# Shaping a Minibinder for a Marinobacter DUF86 Protein

The target is a DUF86-containing protein from Marinobacter.

Target sequence: MGQTFDLLAQAGILNTDLATRLKKAVGFRNIAMHSYERINWEVVYTIISLHLIDFSEFAKEISLHLQ

Starting binder: DSPEESKIILAAIKEILETMRFFIEFAKSEEYKEKLKKLIEERGEEKIERRFSALKALTDLFIRLVNKIKNKSPESEEDYAEAIDFLFEILSIQ

Here is the predicted structure of the unmutated complex.
Amino acid sequence: MGQTFDLLAQAGILNTDLATRLKKAVGFRNIAMHSYERINWEVVYTIISLHLIDFSEFAKEISLHLQ
Amino acid sequence: DSPEESKIILAAIKEILETMRFFIEFAKSEEYKEKLKKLIEERGEEKIERRFSALKALTDLFIRLVNKIKNKSPESEEDYAEAIDFLFEILSIQ
Repeated sequence: MGQTFDLLAQAGILNTDLATRLKKAVGFRNIAMHSYERINWEVVYTIISLHLIDFSEFAKEISLHLQ
Repeated sequence: DSPEESKIILAAIKEILETMRFFIEFAKSEEYKEKLKKLIEERGEEKIERRFSALKALTDLFIRLVNKIKNKSPESEEDYAEAIDFLFEILSIQ
């Protein structure tokens, strides 16, 4: 999980800091799923508030690479 | 630029889409609706609505990206179909 972002960063396709943030964002899904009965409301809000920009930046960097 | 590179990019896209789908489905649960009501009281309805609107717009952006990859690397048709299925599922939830 998250290995693809590391590979893309190693290939120079993604910014390394962005790859780290993307790994964190997808990792929150596993935390929320694993703790379903104890879902951390702050984790959900963090993803909605913080990591949507990271997903948008991913799409921009991939689009530039494909240009 | 290579079929292997395209497969890695599509896999990364899939990870992101699965994460987005999970939180959209969670947002529709009855448990989340109660917590969303409290969050609106704390942060303001406009800020919360902007977050969900951004999520919908992001889905459209990813549809365009997947189509661009498909046009450049048609050999990975099965991987493209899976990504497109996720995107349509996300759109149907709205």

All structures and binding changes described here are computed predictions, not experimental observations.

## The first helix and its neighbours

In trial 1, Glu18→Tyr + Arg43→Ile + Leu61→Tyr leaves the binder's predicted grip about the same, so the starting design remains the template. On the first helix, Tyr18 gives up a salt bridge to target Arg29, but the binder's Glu15 forms one instead. Ile43 still lies against target Tyr45, without the hydrogen bond, and Tyr61 meets target Ala59 as leucine did.

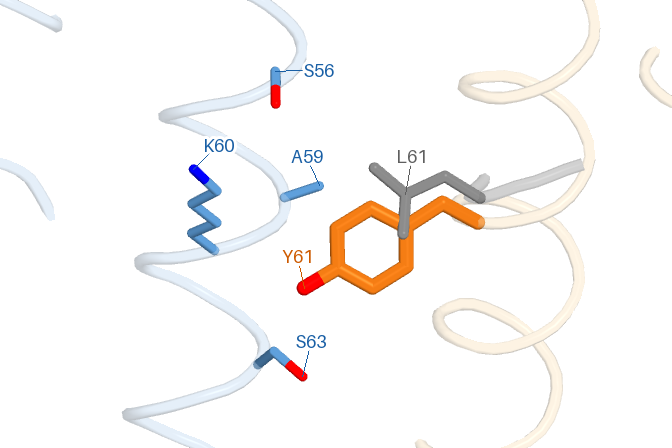
Leu61→Tyr near target Ala59 and Lys60, with the old side chain gray, the new one orange and target residues blue. The close-ups each come from a single predicted structure, whose polar contacts are dashed; the text counts only contacts that most of the models share.

Per the model, Ile8→Met + Ala11→Val + Ala12→Val in trial 2 lowers affinity and is discarded. Met8 keeps the same partners, Val11 settles against target Thr4, and Val12 adds target Thr4 and Leu8 to Phe5 and Phe58. Yet the binder loses packing on target Val26, His65 and Leu66, suggesting that bulk here disturbs the fit elsewhere.

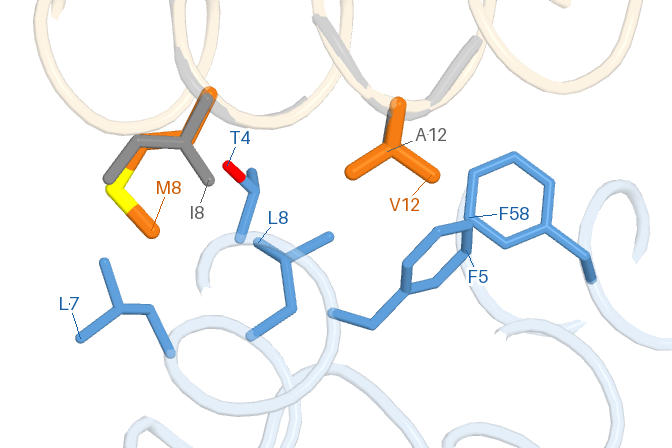
Ala12→Val and Ile8→Met beside target Thr4, Phe5, Leu8 and Phe58.

In terms of predicted binding, Thr19→Leu + Phe22→Tyr + Lys35→Trp in trial 3 is an improvement and becomes the template. Where threonine touched target Val26, Leu19 reaches Arg29 and the nonpolar Ile47, Ile48 and Phe55. Tyr22 trades target Ala32 for Ile39, while Trp35, on the second helix, packs against target Tyr45 where lysine met Trp41. Greater hydrophobic burial is a plausible cause, though no single mutation can be credited.

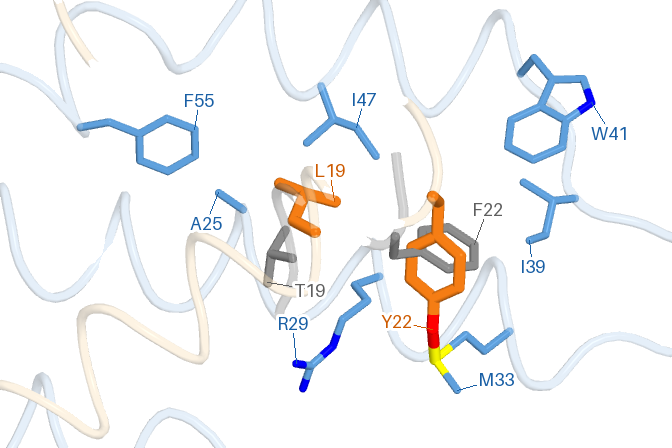
Thr19→Leu and Phe22→Tyr among target Arg29, Met33, Ile39, Ile47 and Phe55.

When Ile8→Ser + Met20→Glu + Lys72→Phe enters the template in trial 4, predicted binding declines sharply, and the set is dropped. Ser8 largely lets go of target Thr4, Leu7 and Leu8, and Phe72 only grazes target Leu66. Glu20 loses methionine's contact with target Phe55, and a charge beside this nonpolar surface is probably costly.

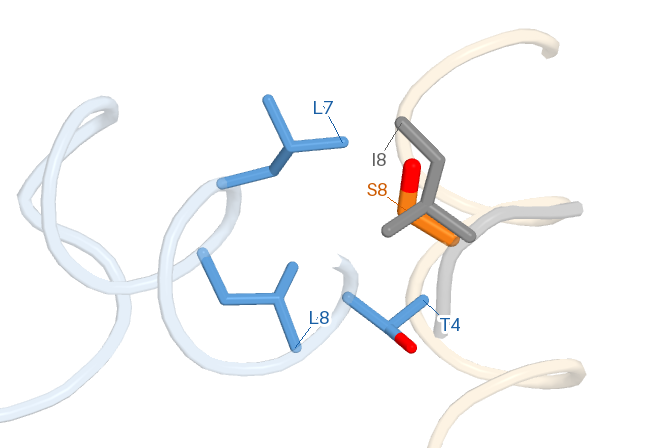
Ile8→Ser opposite target Thr4, Leu7 and Leu8.

Trial 5, Glu5→Ala + Leu19→Met + Leu61→Met, seems inconsequential for modelled binding, and the template stands. Ala5 loses a hydrogen bond to target His65, and Met19 retains only Phe55 of leucine's partners. On the third helix, Met61 gains packing on target Ala59 and Lys60, perhaps compensating.

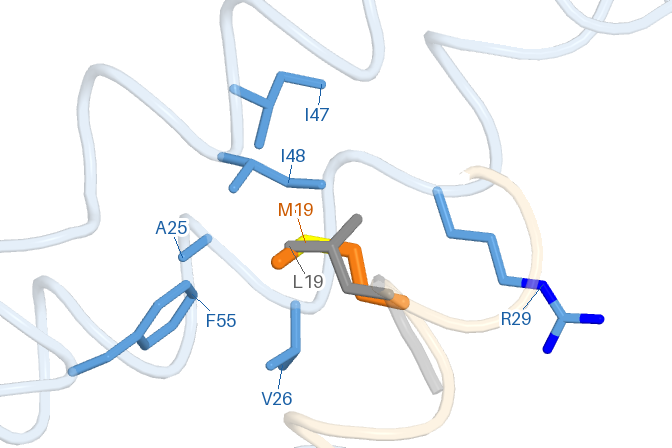
Leu19→Met near target Arg29, Ile47, Ile48 and Phe55.

In trial 6, Glu5→Ile + Phe23→Leu + Pro74→Ser renders the binder stickier in the prediction and is carried forward. Ile5 keeps contact with target Ile13, while the hydrogen bond to target His65 passes to the binder's Asp1. Leu23 meets target Ile48 as phenylalanine did, and position 74 stays clear of the target. These contacts do not readily explain the gain.

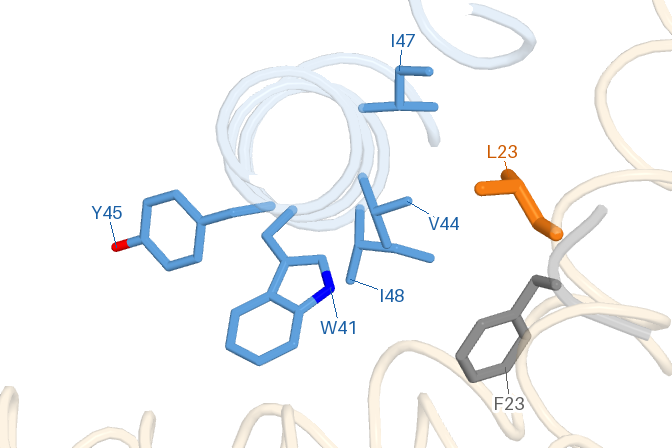
Phe23→Leu beside target Val44, Ile47 and Ile48.

## The margins of the interface

According to the model, Glu18→Lys + Ala27→Glu + Ser76→Thr in trial 7 boosts affinity, giving a new template. Lys18 surrenders glutamate's salt bridge to target Arg29, and none of the new side chains touches the target steadily. The benefit may be indirect, as the binder's Leu55 and Leu65 now pack against target Leu52 and Ser63, respectively.

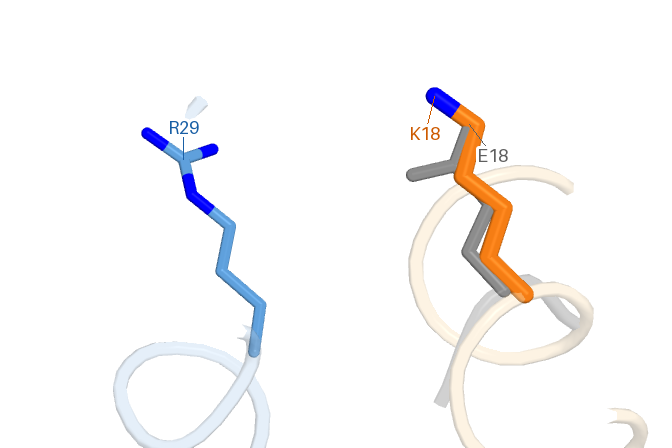
Glu18→Lys opposite target Arg29.

For predicted binding, Ser2→Pro + Ile8→Ala + Ala83→Ile in trial 8 is neither a gain nor a loss, and is not adopted. Positions 2 and 83 lie off the interface. Ala8 keeps only target Leu8, which the binder's Ile9 now also touches. This tolerance suggests that lost bulk at position 8 does not by itself explain trial 4.

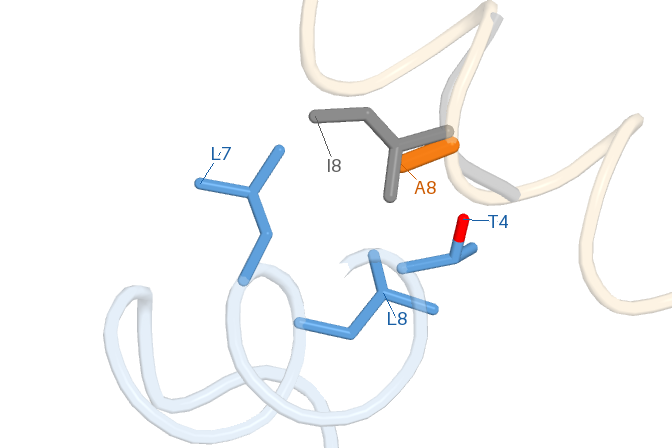
Ile8→Ala facing target Thr4, Leu7 and Leu8.

When Ala11→Tyr + Ile40→Glu + Asp79→Arg is introduced in trial 9, computed binding holds steady and the template is retained. Tyr11 rests on target Thr4, which alanine hardly reached, but the binder's Ile8 loses that same partner. Neither new charge engages the target.

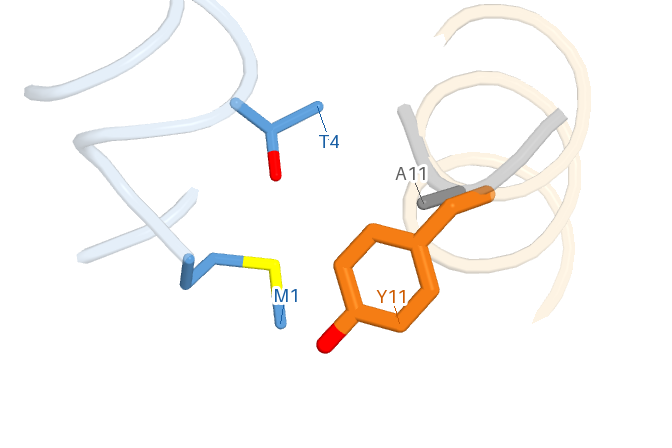
Ala11→Tyr near target Met1 and Thr4.

It appears that Ala11→Val + Leu39→Tyr + Ala54→Gly in trial 10 makes little difference to predicted binding, so the template stays. Val11 gains target Thr4, Tyr39 takes over leucine's contact with target Tyr45, and position 54 still only brushes target Leu52. Val11 is tolerated here, which shifts suspicion in trial 2 toward its companions.

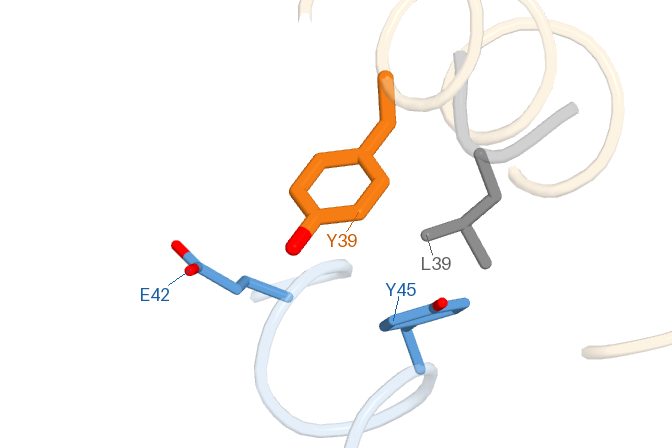
Leu39→Tyr beside target Glu42 and Tyr45, with the old binder laid onto the new pose.

In trial 11, Asp1→Leu + Glu45→Tyr + Leu87→His makes the modelled binder less sticky and is rejected. Leu1 moves from target His65 to Leu66, and the binder's loop residue 45 no longer hydrogen-bonds to target Tyr45. His87 gains a hydrogen bond to target Ser56, but this apparently cannot offset the polar links lost at the margins.

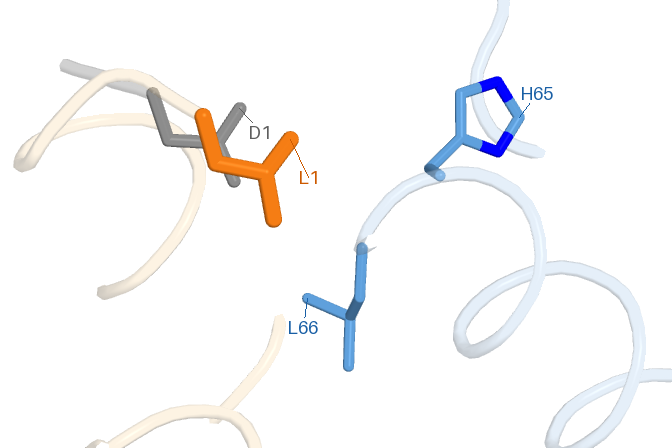
Asp1→Leu near target His65 and Leu66.

## The second and third helices

Per the model, Arg51→Glu + Phe52→His + Leu91→Asp in trial 12 weakens affinity, and the template is kept. The binder's Arg51 lay along target Ile48, Ser49 and Leu52 and hydrogen-bonded to the Ser49 backbone; the shorter glutamate keeps only Ile48. His52 leaves target Ile48, and Asp91 leaves target Leu52 and Ile53. These polar replacements seem poorly suited to covering an aliphatic patch.

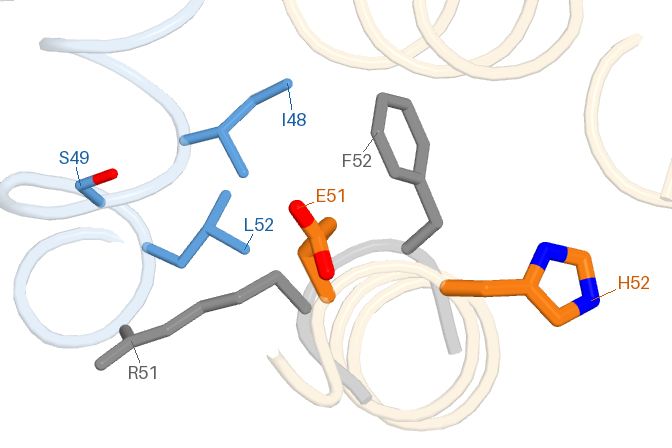
Arg51→Glu and Phe52→His opposite target Ile48, Ser49 and Leu52.

In predicted binding, Trp35→Lys + Leu39→Val + Arg51→Val in trial 13 is a long step backward and is set aside. The binder's Trp35 had come to span target Trp41, Val44 and Tyr45, with a hydrogen bond to the Trp41 backbone. Lysine keeps only the packing on Trp41 and brings its positive charge near target Arg38, where repulsion is likely. Val39 shifts from target Tyr45 to Trp41, while Val51 exchanges all of arginine's contacts for target Tyr45.

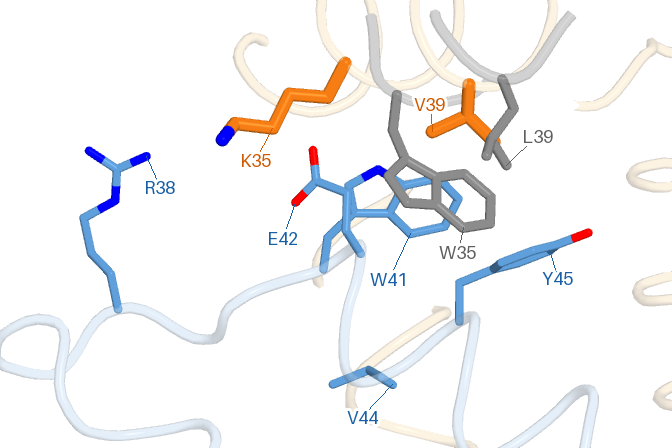
Trp35→Lys and Leu39→Val around target Arg38, Trp41, Val44 and Tyr45.

With Ile48→Phe + Phe62→Trp + Tyr80→Ser in trial 14, computed binding falls steeply, and the template is unchanged. Phe48 still meets target Tyr45, and Trp62 still meets target Phe55, Phe58 and Ala59, but Ser80 loses target Ser63. The larger rings may crowd the interface, although the contacts alone do not explain so large a loss.

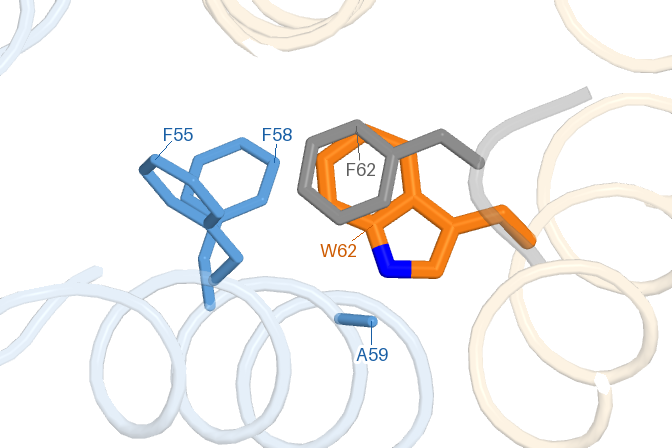
Phe62→Trp against target Phe55, Phe58 and Ala59.

## The first and fourth helices

Trial 15, Asp1→Asn + Ile16→Leu + Leu19→Val, seems neutral for predicted binding and is not carried forward. Asn1 only skims target His65, so aspartate's hydrogen bond appears dispensable. Leu16 keeps target Phe5, Phe55 and Phe58 and adds Leu22, while Val19 keeps target Ile47 and Phe55 and adds Val26 and Arg29. Both aliphatic swaps preserve the nonpolar cover.

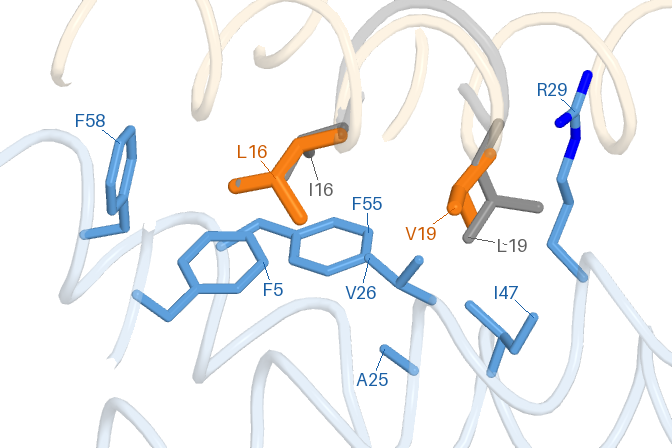
Ile16→Leu and Leu19→Val among target Phe5, Val26, Ile47, Phe55 and Phe58.

In trial 16, Asp1→Val + Glu77→His + Tyr80→Ser loosens the predicted hold on the target and is discarded. Val1 touches target His65 without a hydrogen bond. On the fourth helix, His77 keeps target Gln67 but loses Leu64, and Ser80 scarcely reaches target Ser63. As in trial 14, the binder's Leu65 also loses Ser63, hinting that Tyr80 supports this region.

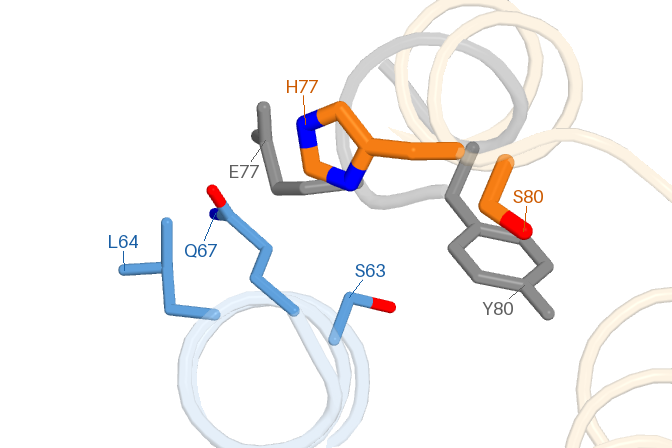
Glu77→His and Tyr80→Ser near target Ser63, Leu64 and Gln67.

The model indicates that Tyr22→Arg + Leu23→Pro + Leu91→Phe in trial 17 reduces affinity, so the template remains. Arg22 loses target Ile39, while Phe91 adds target Ser56 to leucine's partners. Pro23 keeps target Val44 and trades Ile47 for Trp41 and Ile48, but proline lacks a backbone hydrogen-bond donor and may distort the first helix.

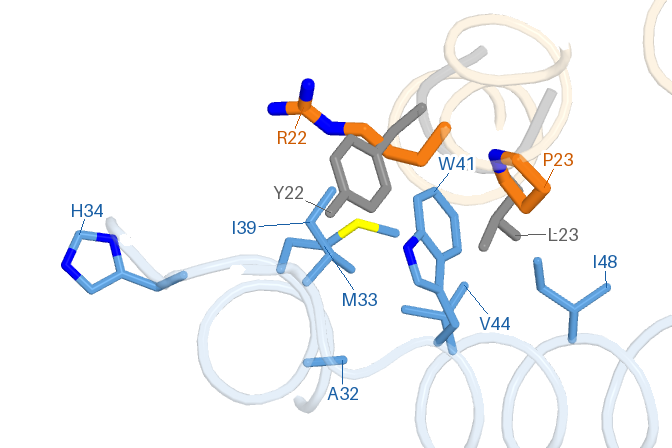
Leu23→Pro and Tyr22→Arg near target Met33, Ile39, Trp41 and Val44.

In terms of modelled binding, Ala12→Phe + Ile48→Val + Leu91→Val in trial 18 is a step backward and is rejected. Val48 keeps target Tyr45, but Val91 no longer reaches target Leu52 and Ile53. Phe12 adds target Met1, Thr4 and Leu8, yet the binder's Ile8 and Ile16 lose target Leu7 and Phe5, respectively. As in trial 2, enlarging position 12 may displace other packing.

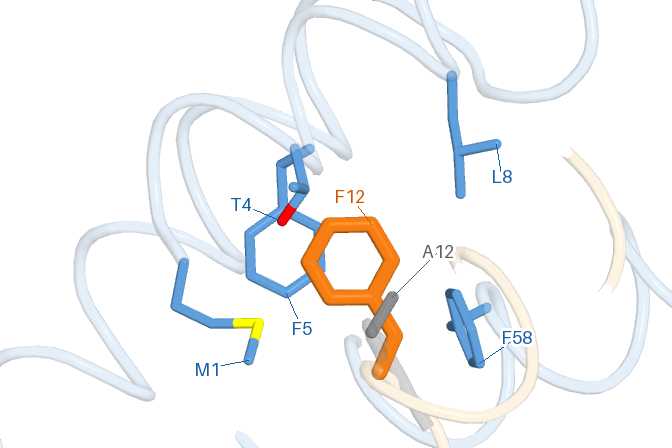
Ala12→Phe among target Met1, Thr4, Phe5, Leu8 and Phe58.

## The whole interface

The best design is the template from trial 7, which accumulates the mutations of trials 3, 6 and 7. It is predicted to bind far better than the starting design, and its interface is modelled with confidence.

Final binder: DSPEISKIILAAIKEILKLMRYLIEFEKSEEYKEWLKKLIEERGEEKIERRFSALKALTDLFIRLVNKIKNKSSETEEDYAEAIDFLFEILSIQ

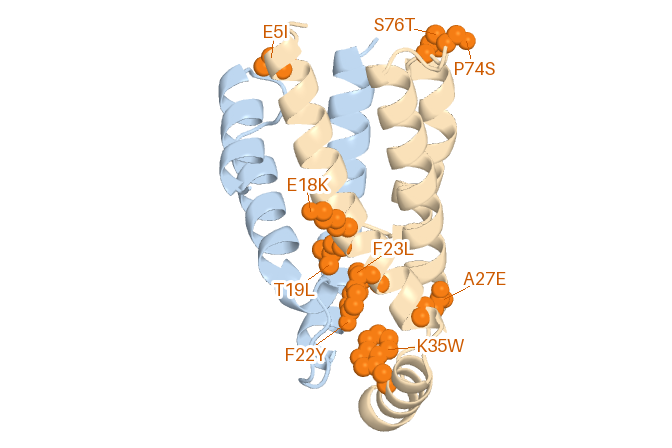
The final complex, with the target pale blue, the binder pale orange and side chains that differ from the start shown as orange spheres.

Because mutations were tested in groups, preferences at single positions remain inferences. The predictions favor a nonpolar centre over target Phe5, Ile47, Phe55 and Phe58, formed by a small Ala12, aliphatic residues at binder positions 16, 19 and 23, and Met20 and Phe62. They favor the broad ring of Trp35 across target Trp41, Val44 and Tyr45. Along target Ile48 to Ile53, they favor the long Arg51 together with hydrophobic Phe52 and Leu91, and beside target Ser63, the aromatic Tyr80.

Binder positions 8, 11 and 61 appear more forgiving, and a salt bridge from position 18 seems unnecessary. The predictions argue against extra bulk at 12 or 62, acidic residues at 20, 51 or 91, lysine at 35 near target Arg38, and proline in the middle of the first helix.